# An antibody Fv against a DUF6966 protein from Acinetobacter

The surface covered by the binder consisted of several helical segments and a glycine-rich loop, together offering aromatic side chains, exposed methionines and accessible backbone groups. It belonged to a DUF6966 domain-containing protein from Acinetobacter, and the binder was an antibody Fv. All complexes were modelled, and every binding outcome was a prediction drawn from them, not a measurement.

Target sequence: MENESLESIIEKLIALFEEFDLKNWEKAYSDMLLCLKEDPEYAKYQLRINFGGMGSFNDLILHRDGVPLIEENDYLNELRKQLYAYLT

Starting Fv: VH: QVQLVQSGPEVKKPGASVKVSCKASGYRIKEANFSWVRQAPGQGLEWLGWILVNVGIANYAQKFQGRVTMTTDTSTSTASMELRSLRSDDTAVYYCAREGNDLVPEEPMRFAFWFDPWGQGTLVTVSS VL: DIQMTQSPVSLSASVGDRVTITCRASQSIGKFLNWYQQKPGRAPKLLIYYTDKLQTGGPSRFSGRGSETEFSLTISSLQPEDFATYYCQQYKSRYLTFGQGTKLEIK

Structure prediction before any mutation:
């Protein structure tokens, strides 16, 4: 029931990207987190454009040694849903 | 006002490579994703791929996988596409286009996307 | 890949005519379809997005409809500036595709 802040959701995503060595995603979301304070509409727009295309955030699947993970991807999917709710 | 200005026409031999650039003005390059679309003479539109600018990851149409590279340079507000191993049937006008988006409440986890504006086009001619 | 087939390939019509162009998808694309207008020597221009939403500032004589596999673009009263080639484009799949185009000529 409880809603996390947009900042908290992004911080959790960054931690996942860091854990799985997804450097491009980690840097992009870190930059958007910094931008959120100064220009929240721009930051939200940048997050939103990740939900539509091929190879986008929606296509991201977490792997270890080439094997997709279950619990970690369920967590990622939950964070995606929470993030989407803030962008709508 | 957002504008996309492309590099000038190119004439190439088969087997060569070409790099087409697209400079954005009126906004920062990281504000939108970009696609590349081509149009052979007298033919329709063919999508080559797009680049997710804020992440720096590109997705290419299957036909061009292995021959195309798309990049951005934020310091010059420029998107670029390089097409390698050119053939005569690669002769076309090459367009860059900016992605727009809007909410679509009926489709969770998706947004409407379109291409607007487009660059003026770059003619690439491949002839022996 | 999802193939988009437009009909007719070309047509001639008079100023004031009502014109309808169709677009069929080889598999369901929901409403993830756009229409573009391209005049000779010019880049394409967005006309309608998400099946039926007119781009801001676009002429109200243009309308779109459809879903799943069957779509149409209608011009209610053709104007001289409407002669152009019209393209539908799907973005449901990860490989975006355009219809082959419909060339509209003023008679």
């Amino acid at each position: 029931m409880e809603n996390e802040s947009l900042e908290s959701i992004i911080e959790k995503l960054i931690a996942l990207f860091e854990e799985f060595d997804l450097k491009n995603w980690e840097k992009a979301y870190s930059d958007m987190l910094l931008c959120l304070k100064e220009d929240p509409e721009y930051a939200k727009y940048q997050l939103r454009i990740n939900f539509g295309g091929m190879g986008s955030f929606n296509d991201l699947i977490l792997h270890r040694d080439g094997v997709p993970l279950i619990e970690e991807n369920d967590y990622l999917n939950e964070l995606r849903k929470q993030l989407y709710a803030y962008l709508t | 006002q957002v504008q996309l200005v492309q590099s000038g026409p190119e004439v190439k031999k088969p087997g060569a490579s070409v790099k087409v650039s697209c400079k954005a003005s009126g906004y920062r390059i990281k504000e939108a994703n970009f696609s590349w679309v081509r149009q052979a003479p007298g033919q329709g539109l063919e999508w080559l791929g797009w680049i997710l600018v804020n992440v720096g990851i590109a997705n290419y149409a299957q036909k061009f996988q292995g021959r195309v590279t798309m990049t951005t340079d934020t310091s010059t507000s420029t998107a670029s596409m390089e097409l390698r191993s050119l053939r005569s049937d690669d002769t076309a006008v090459y367009y860059c286009a900016r992605e727009g988006n809007d909410l679509v409440p009926e489709e969770p986890m998706r947004f409407a996307f379109w291409f607007d504006p487009w660059g003026q086009g770059t003619l690439v001619t491949v002839s022996s | 890949d999802i193939q988009m087939t437009q009909s007719p390939v070309s047509l001639s019509a008079s100023v004031g005519d009502r014109v309808t162009i169709t677009c069929r998808a080889s598999q369901s694309i929901g409403k993830f379809l756009n229409w573009y207008q391209q005049k000779p020597g010019r880049a394409p221009k967005l006309l309608i997005y998400y099946t039926d939403k007119l781009q801001t500032g676009g002429p109200s004589r243009f309308s779109g409809r459809g879903s799943e596999t069957e779509f149409s673009l209608t011009i209610s009263s053709l104007q001289p500036e409407d002669f152009a080639t019209y393209y539908c484009q799907q973005y449901k799949s990860r490989y975006l595709t355009f219809g082959q185009g419909t060339k509209l000529e003023i008679k």

Residues are numbered sequentially along each chain, not by an antibody scheme. Binder residues are marked VH or VL, and unmarked residues belong to the target. Each candidate was built on, and compared with, the best design so far, called the working design.

## CDR-H3 and the edge of CDR-H1

The first candidate, VH V104->I/VH R110->G, was predicted to be stickier toward the target and became the working design. Both original CDR-H3 residues had only grazed Y84, whereas both replacements hydrogen-bonded to it through their backbones. VH L103 also came to rest on F51, although hydrogen bonds to R48 and N58 were lost. The loop may have settled more comfortably against Y84, but neither change could be credited alone.

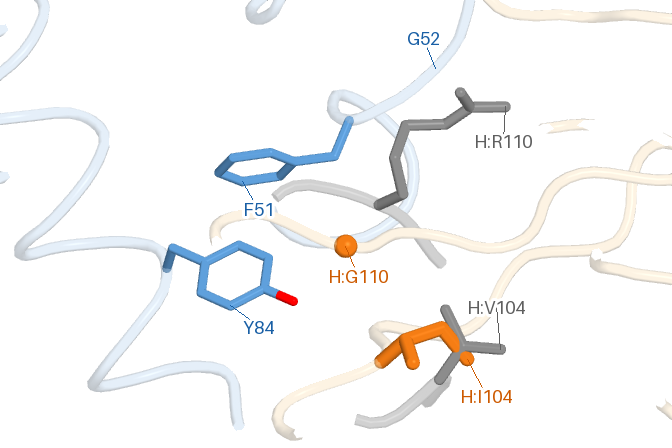
VH R110->G and VH V104->I near target F51, G52 and Y84, with old side chains in gray, new ones in orange and target residues in blue. In every panel, a dashed line is a polar contact in that particular model; the description keeps to bonds found in a majority of the models.

Carrying VH K30->I/VL S93->D, the next candidate outperformed the working design in predicted binding, and both changes were kept. VH position 30 lay only loosely against Y42 and Q46 with either residue. VL S93 had made no steady contact, but VL D93 formed a backbone-to-backbone hydrogen bond with M54, and VL R94 gained one to the backbone of G52. A better-seated CDR-L3 was a plausible explanation, though the changes were not separated.

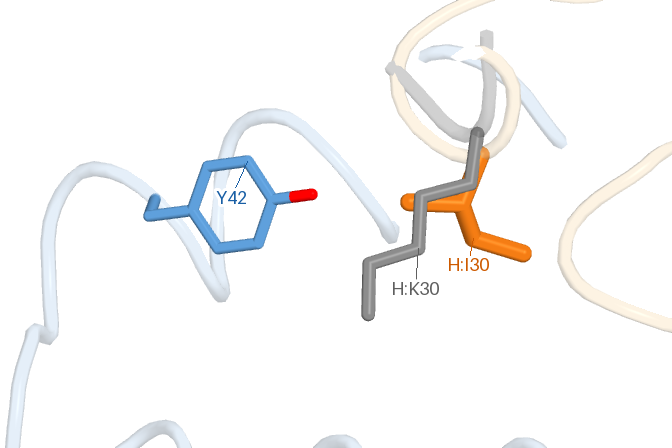
VH K30->I beside target Y42.

With VH E31->D/VH A32->G, the Fv was expected to bind about as before, and the working design stood. The shorter acid retained the contacts with Y42 and Y45 and added hydrogen bonds to Y42 and Q46. The glycine gave up a faint contact with Y45, and VL R94 lost its hold on G52 and G53. Gains and losses may have cancelled.

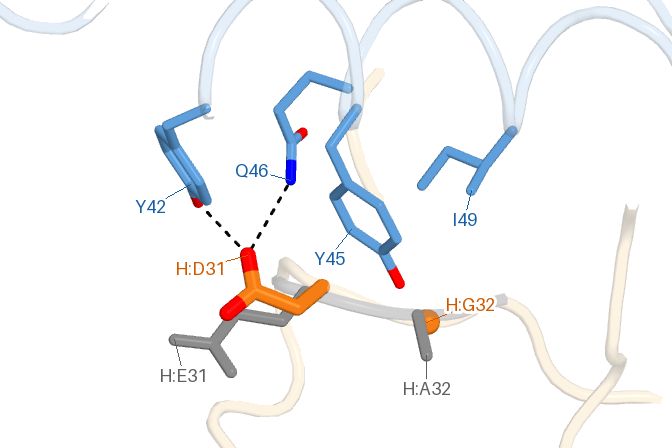
VH E31->D and VH A32->G with target Y42, Y45, Q46 and I49.

## CDR-H2 and the loop around M54

VH N54->D rendered the binder far less sticky in the prediction and was dropped. The asparagine had lain against M32 and hydrogen-bonded to both the side chain and the backbone of Q46. With aspartate, the complex could not be modelled with confidence. The two residues are nearly the same shape, so the likely cause was chemical: a donor amide had become a charged group that could only accept hydrogen bonds.

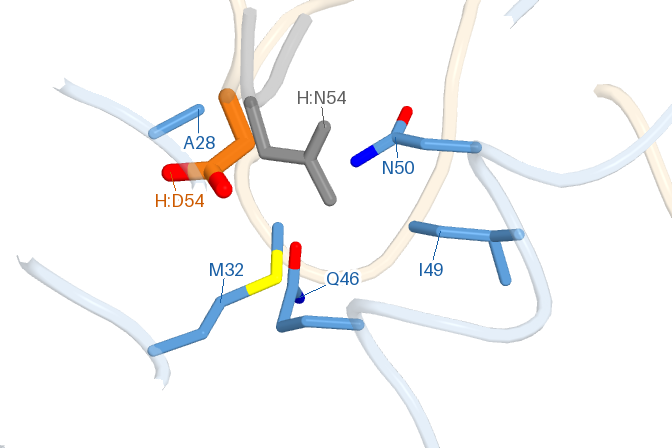
VH N54->D among target A28, M32, Q46, I49 and N50.

The candidate bearing VH I57->V underperformed the working design in modelled binding and was set aside. Isoleucine had packed against W25, whereas valine, one carbon smaller, touched N24 instead. The extra reach was probably needed to cover the tryptophan ring.

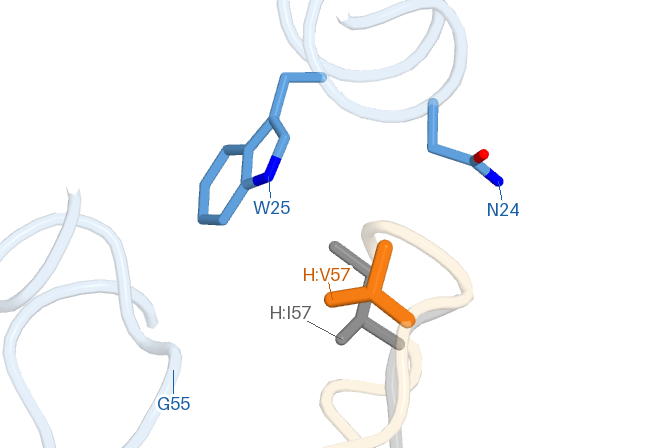
VH I57->V near target N24, W25 and G55.

After VL Y95->P, the Fv was predicted to bind less readily, and the tyrosine stayed. Its ring had rested on M54, with which proline made no lasting contact. Proline presumably left the methionine less well covered, and its restricted backbone may also have disturbed CDR-L3.

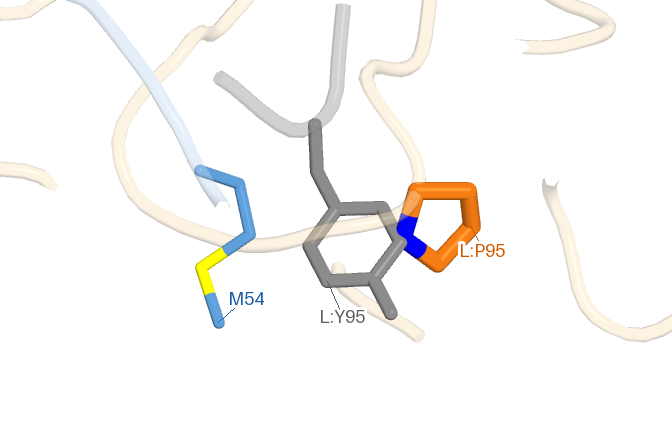
VL Y95->P beside target M54.

VH N33->G/VH L52->V made the binder much less sticky by computation and was rejected. Glycine could not replace the hydrogen bond from VH N33 to the backbone of I49. Valine lost the leucine's packing on W25 and N50, merely brushing N50 and G55. A polar anchor and a hydrophobic contact disappeared together, and either could have driven the decline.

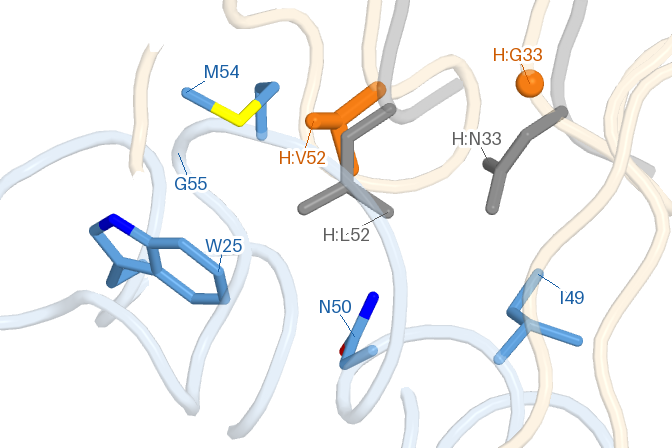
VH L52->V and VH N33->G with target W25, I49, N50, M54 and G55.

The combination VH N33->F/VH I104->M fell behind the working design in predicted binding and was not retained. Phenylalanine traded the hydrogen bond to I49 for packing on G52 and S56, while VH L52 and VH N54 lost contacts with W25, N50 and M32. VH M104 preserved the backbone bond to Y84. Suspicion therefore fell mainly on the aromatic ring, which may have displaced CDR-H2.

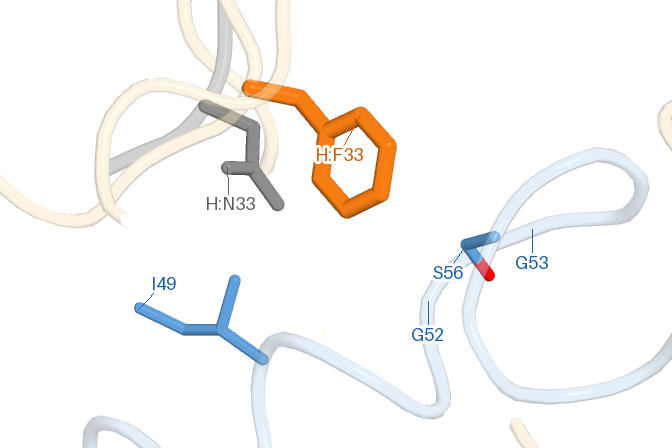
VH N33->F near target I49, G52, G53 and S56.

With VH L52->Y/VL Y95->L, the Fv was expected to bind far less readily, and the candidate was discarded. VH Y52 still met W25 but exchanged N50 for S56, and VL L95 scarcely reached M54. Both a smaller and a larger residue at VH position 52 had now lost the N50 contact, suggesting a space suited to leucine, although each had been accompanied by another change.

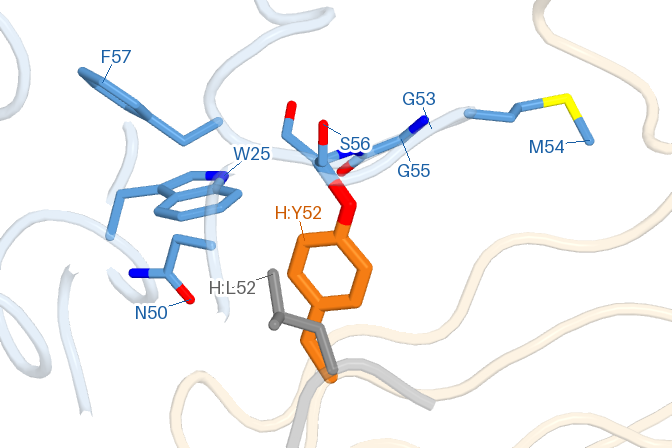
VH L52->Y with target W25, N50 and the stretch from G53 to F57.

## The patches around F51 and N24

VH L103->F/VL Y95->R left the binder about equally sticky in the model, so the working design was unchanged. Phenylalanine occupied the same patch as leucine, formed by R48, F51, Y84, L87 and T88. Arginine remained against M54, probably through the aliphatic part of its side chain. Unlike proline or leucine, it seemed long enough to stand in for the tyrosine.

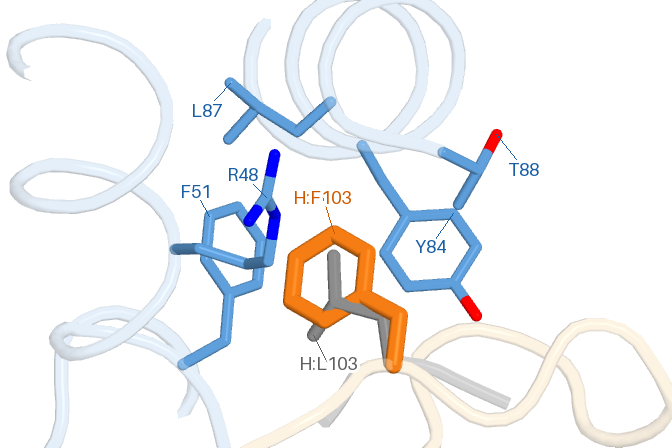
VH L103->F against target R48, F51, Y84, L87 and T88.

The candidate with VH R28->K/VH V55->A greatly underperformed the working design in predicted binding and was abandoned. The lysine lost only a marginal contact with Y42. VH V55, however, had packed against N24, W25 and A28 while its backbone hydrogen-bonded to N24, and alanine retained only glancing contacts there. Underfilling this site was the likelier cause.

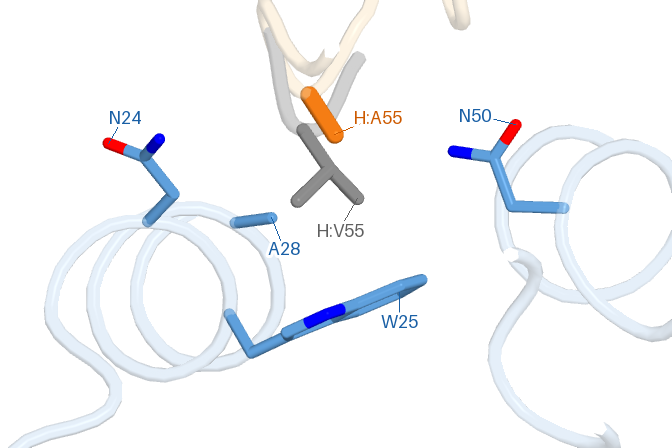
VH V55->A near target N24, W25, A28 and N50.

Given VH I30->S/VH V55->L, the Fv was computed to bind much less readily, and neither change was kept. No reliable bound arrangement emerged, so new contacts could not be examined. Since VH I30 had been peripheral and VH V55 closely packed, leucine may have overfilled the site that alanine underfilled, though the serine could also have contributed.

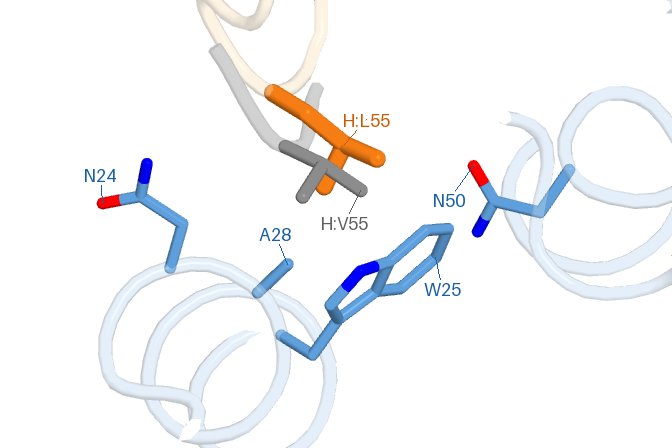
VH V55->L near target N24, W25, A28 and N50.

VH N101->G/VL D93->Y lowered the binder's predicted stickiness and was not carried forward. Glycine removed the packing of VH N101 on I49, and the tyrosine did not maintain the backbone pairing with M54. VL R94 also let go of G52 and G53. Because a backbone bond does not directly involve the side chain, its loss suggested a shift in CDR-L3.

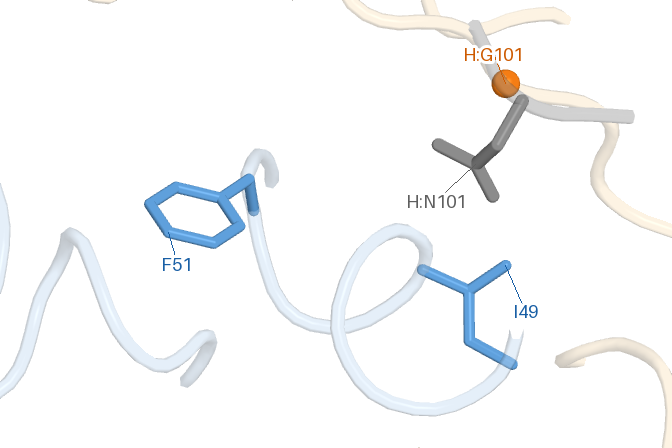
VH N101->G beside target I49 and F51.

## The helices bearing Q46 and Y84

On its own, VH E31->D outperformed the working design in predicted binding and was adopted. Aspartate again added hydrogen bonds to Y42 and Q46 while keeping the packing on Y42 and the backbone bond to Y45. The shorter side chain apparently placed its carboxylate better. This time VL R94 held its contacts, and the comparison implied that VH A32->G had earlier offset the benefit.

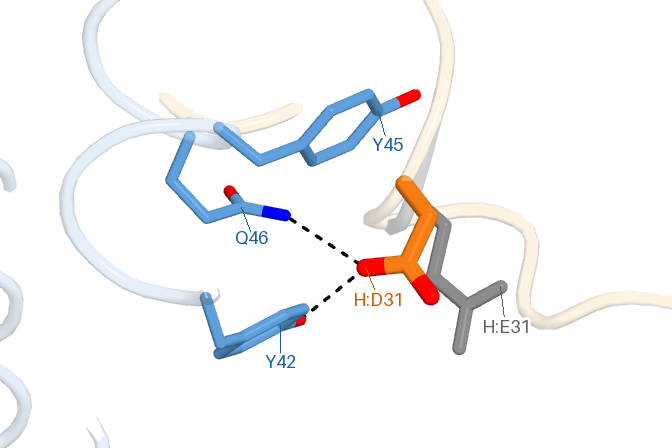
VH E31->D with target Y42, Y45 and Q46.

With VH G56->R/VH G110->D, the Fv was predicted to bind far less readily, and both glycines were retained. The backbone bonds to N24 and Y84 survived, and VH M109 lost its packing on F51, so the contacts explained little of so large a decline. Glycine permits backbone angles unfavorable to other residues, and one or both loops may have been strained.

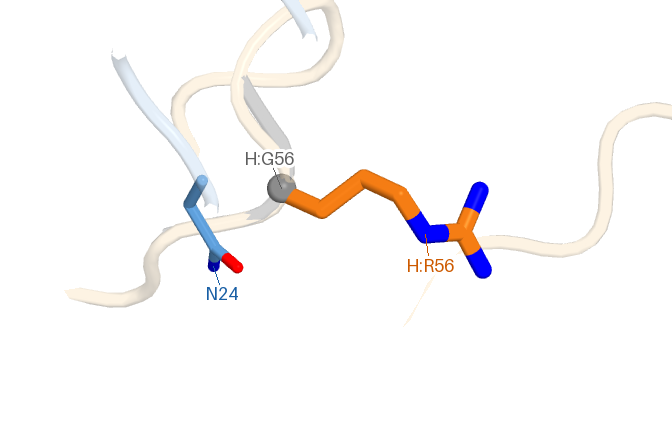
VH G56->R beside target N24.

VH N54->H/VH N59->R rendered the binder less sticky in the prediction and was declined. Histidine kept M32 and the side-chain bond to Q46, but lost the packing on I49 and the hydrogen bonds to N50 and the Q46 backbone. VH G56 also lost its bond to N24. The arginine added packing on M54, so the more evident problem was the ring's incomplete imitation of asparagine.

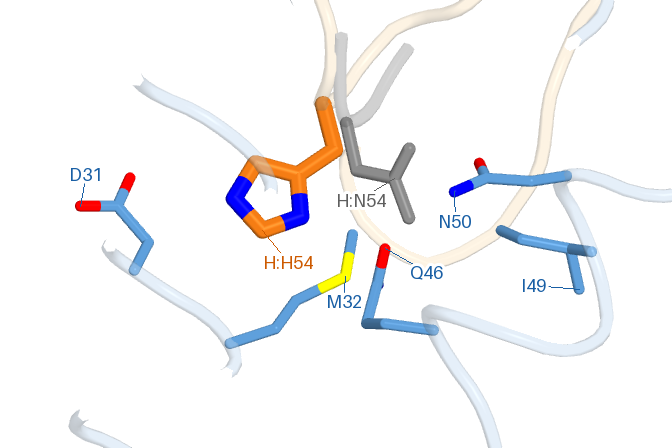
VH N54->H among target M32, Q46, I49 and N50.

The candidate carrying VH M109->L roughly matched the working design in modelled binding and did not replace it. Leucine preserved the packing on R80, K81 and Y84 and gained a backbone hydrogen bond to N58. It gave up F51, which VH F111 now contacted. Either aliphatic side chain appeared to suit this surface.

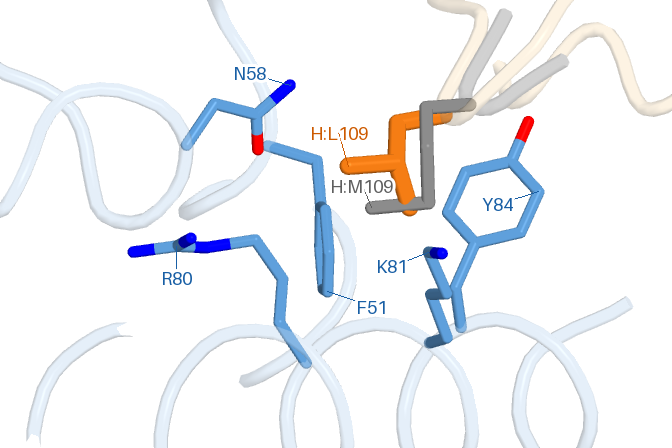
VH M109->L with target F51, N58, R80, K81 and Y84.

With VH M109->L/VH F111->V, the Fv was expected to bind more readily, and this candidate became the working design. The leucine made the same contacts as it had alone. Valine packed on both F51 and G52, where the phenylalanine of the working design had met only G52, although VH L103 lost F51. As the leucine alone had been neutral, the gain pointed to valine, at least in this pairing. Its compact side chain may have fitted closer to the loop.

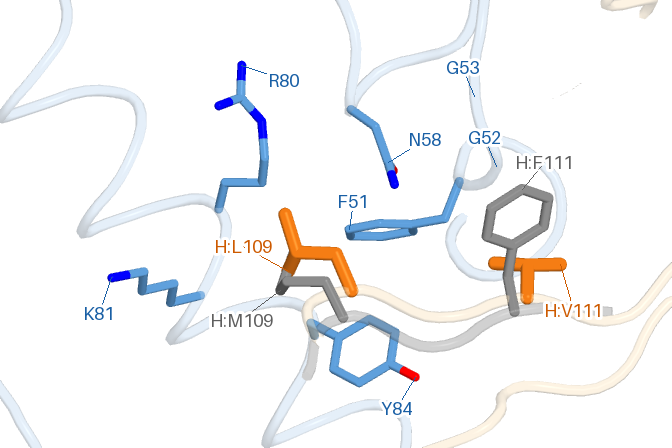
VH M109->L and VH F111->V with target F51, G52, G53, N58, R80, K81 and Y84.

## The assembled interface

That last candidate was the best overall, with a confidently modelled interface and far better predicted binding than the starting Fv. It carried VH K30->I/VH E31->D/VH V104->I/VH M109->L/VH R110->G/VH F111->V/VL S93->D.

Final Fv: VH: QVQLVQSGPEVKKPGASVKVSCKASGYRIIDANFSWVRQAPGQGLEWLGWILVNVGIANYAQKFQGRVTMTTDTSTSTASMELRSLRSDDTAVYYCAREGNDLIPEEPLGVAFWFDPWGQGTLVTVSS VL: DIQMTQSPVSLSASVGDRVTITCRASQSIGKFLNWYQQKPGRAPKLLIYYTDKLQTGGPSRFSGRGSETEFSLTISSLQPEDFATYYCQQYKDRYLTFGQGTKLEIK

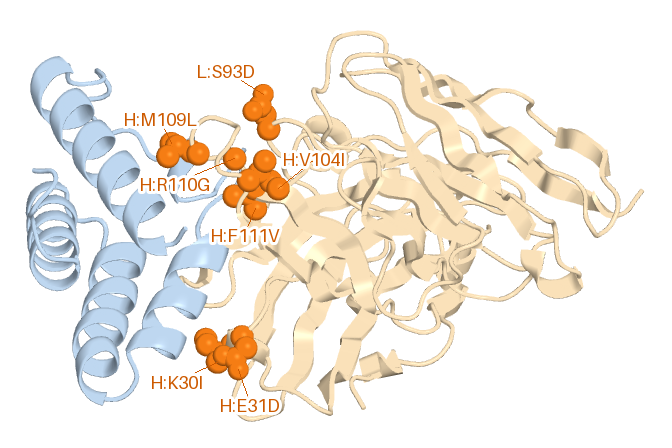
The whole final complex, with the target in pale blue, the binder in pale orange and side chains that differ from the start as orange spheres.

Along the helix bearing Y42, Q46 and I49, the predictions favored short polar side chains: aspartate at VH 31 and asparagine at VH 33 and VH 54. Around N24, W25 and A28, they favored closely sized aliphatic residues, namely VH L52, VH V55 and VH I57. M54 was best served by backbone pairing with VL D93 and a long side chain, tyrosine or arginine, at VL 95. Against F51 and Y84, the preferred CDR-H3 combined backbone bonds from VH I104 and VH G110 with hydrophobic residues at VH 103 and VH 109 and a compact valine at VH 111.

The predictions argued most directly against an acid at VH 54, a shorter side chain at VH 57 and proline at VL 95. Less certainly, because the changes came in pairs, they disfavored resizing VH L52 or VH V55, replacing VH N33, introducing glycine at VH 32 or VH 101, and placing charged residues at the VH 56 and VH 110 glycines.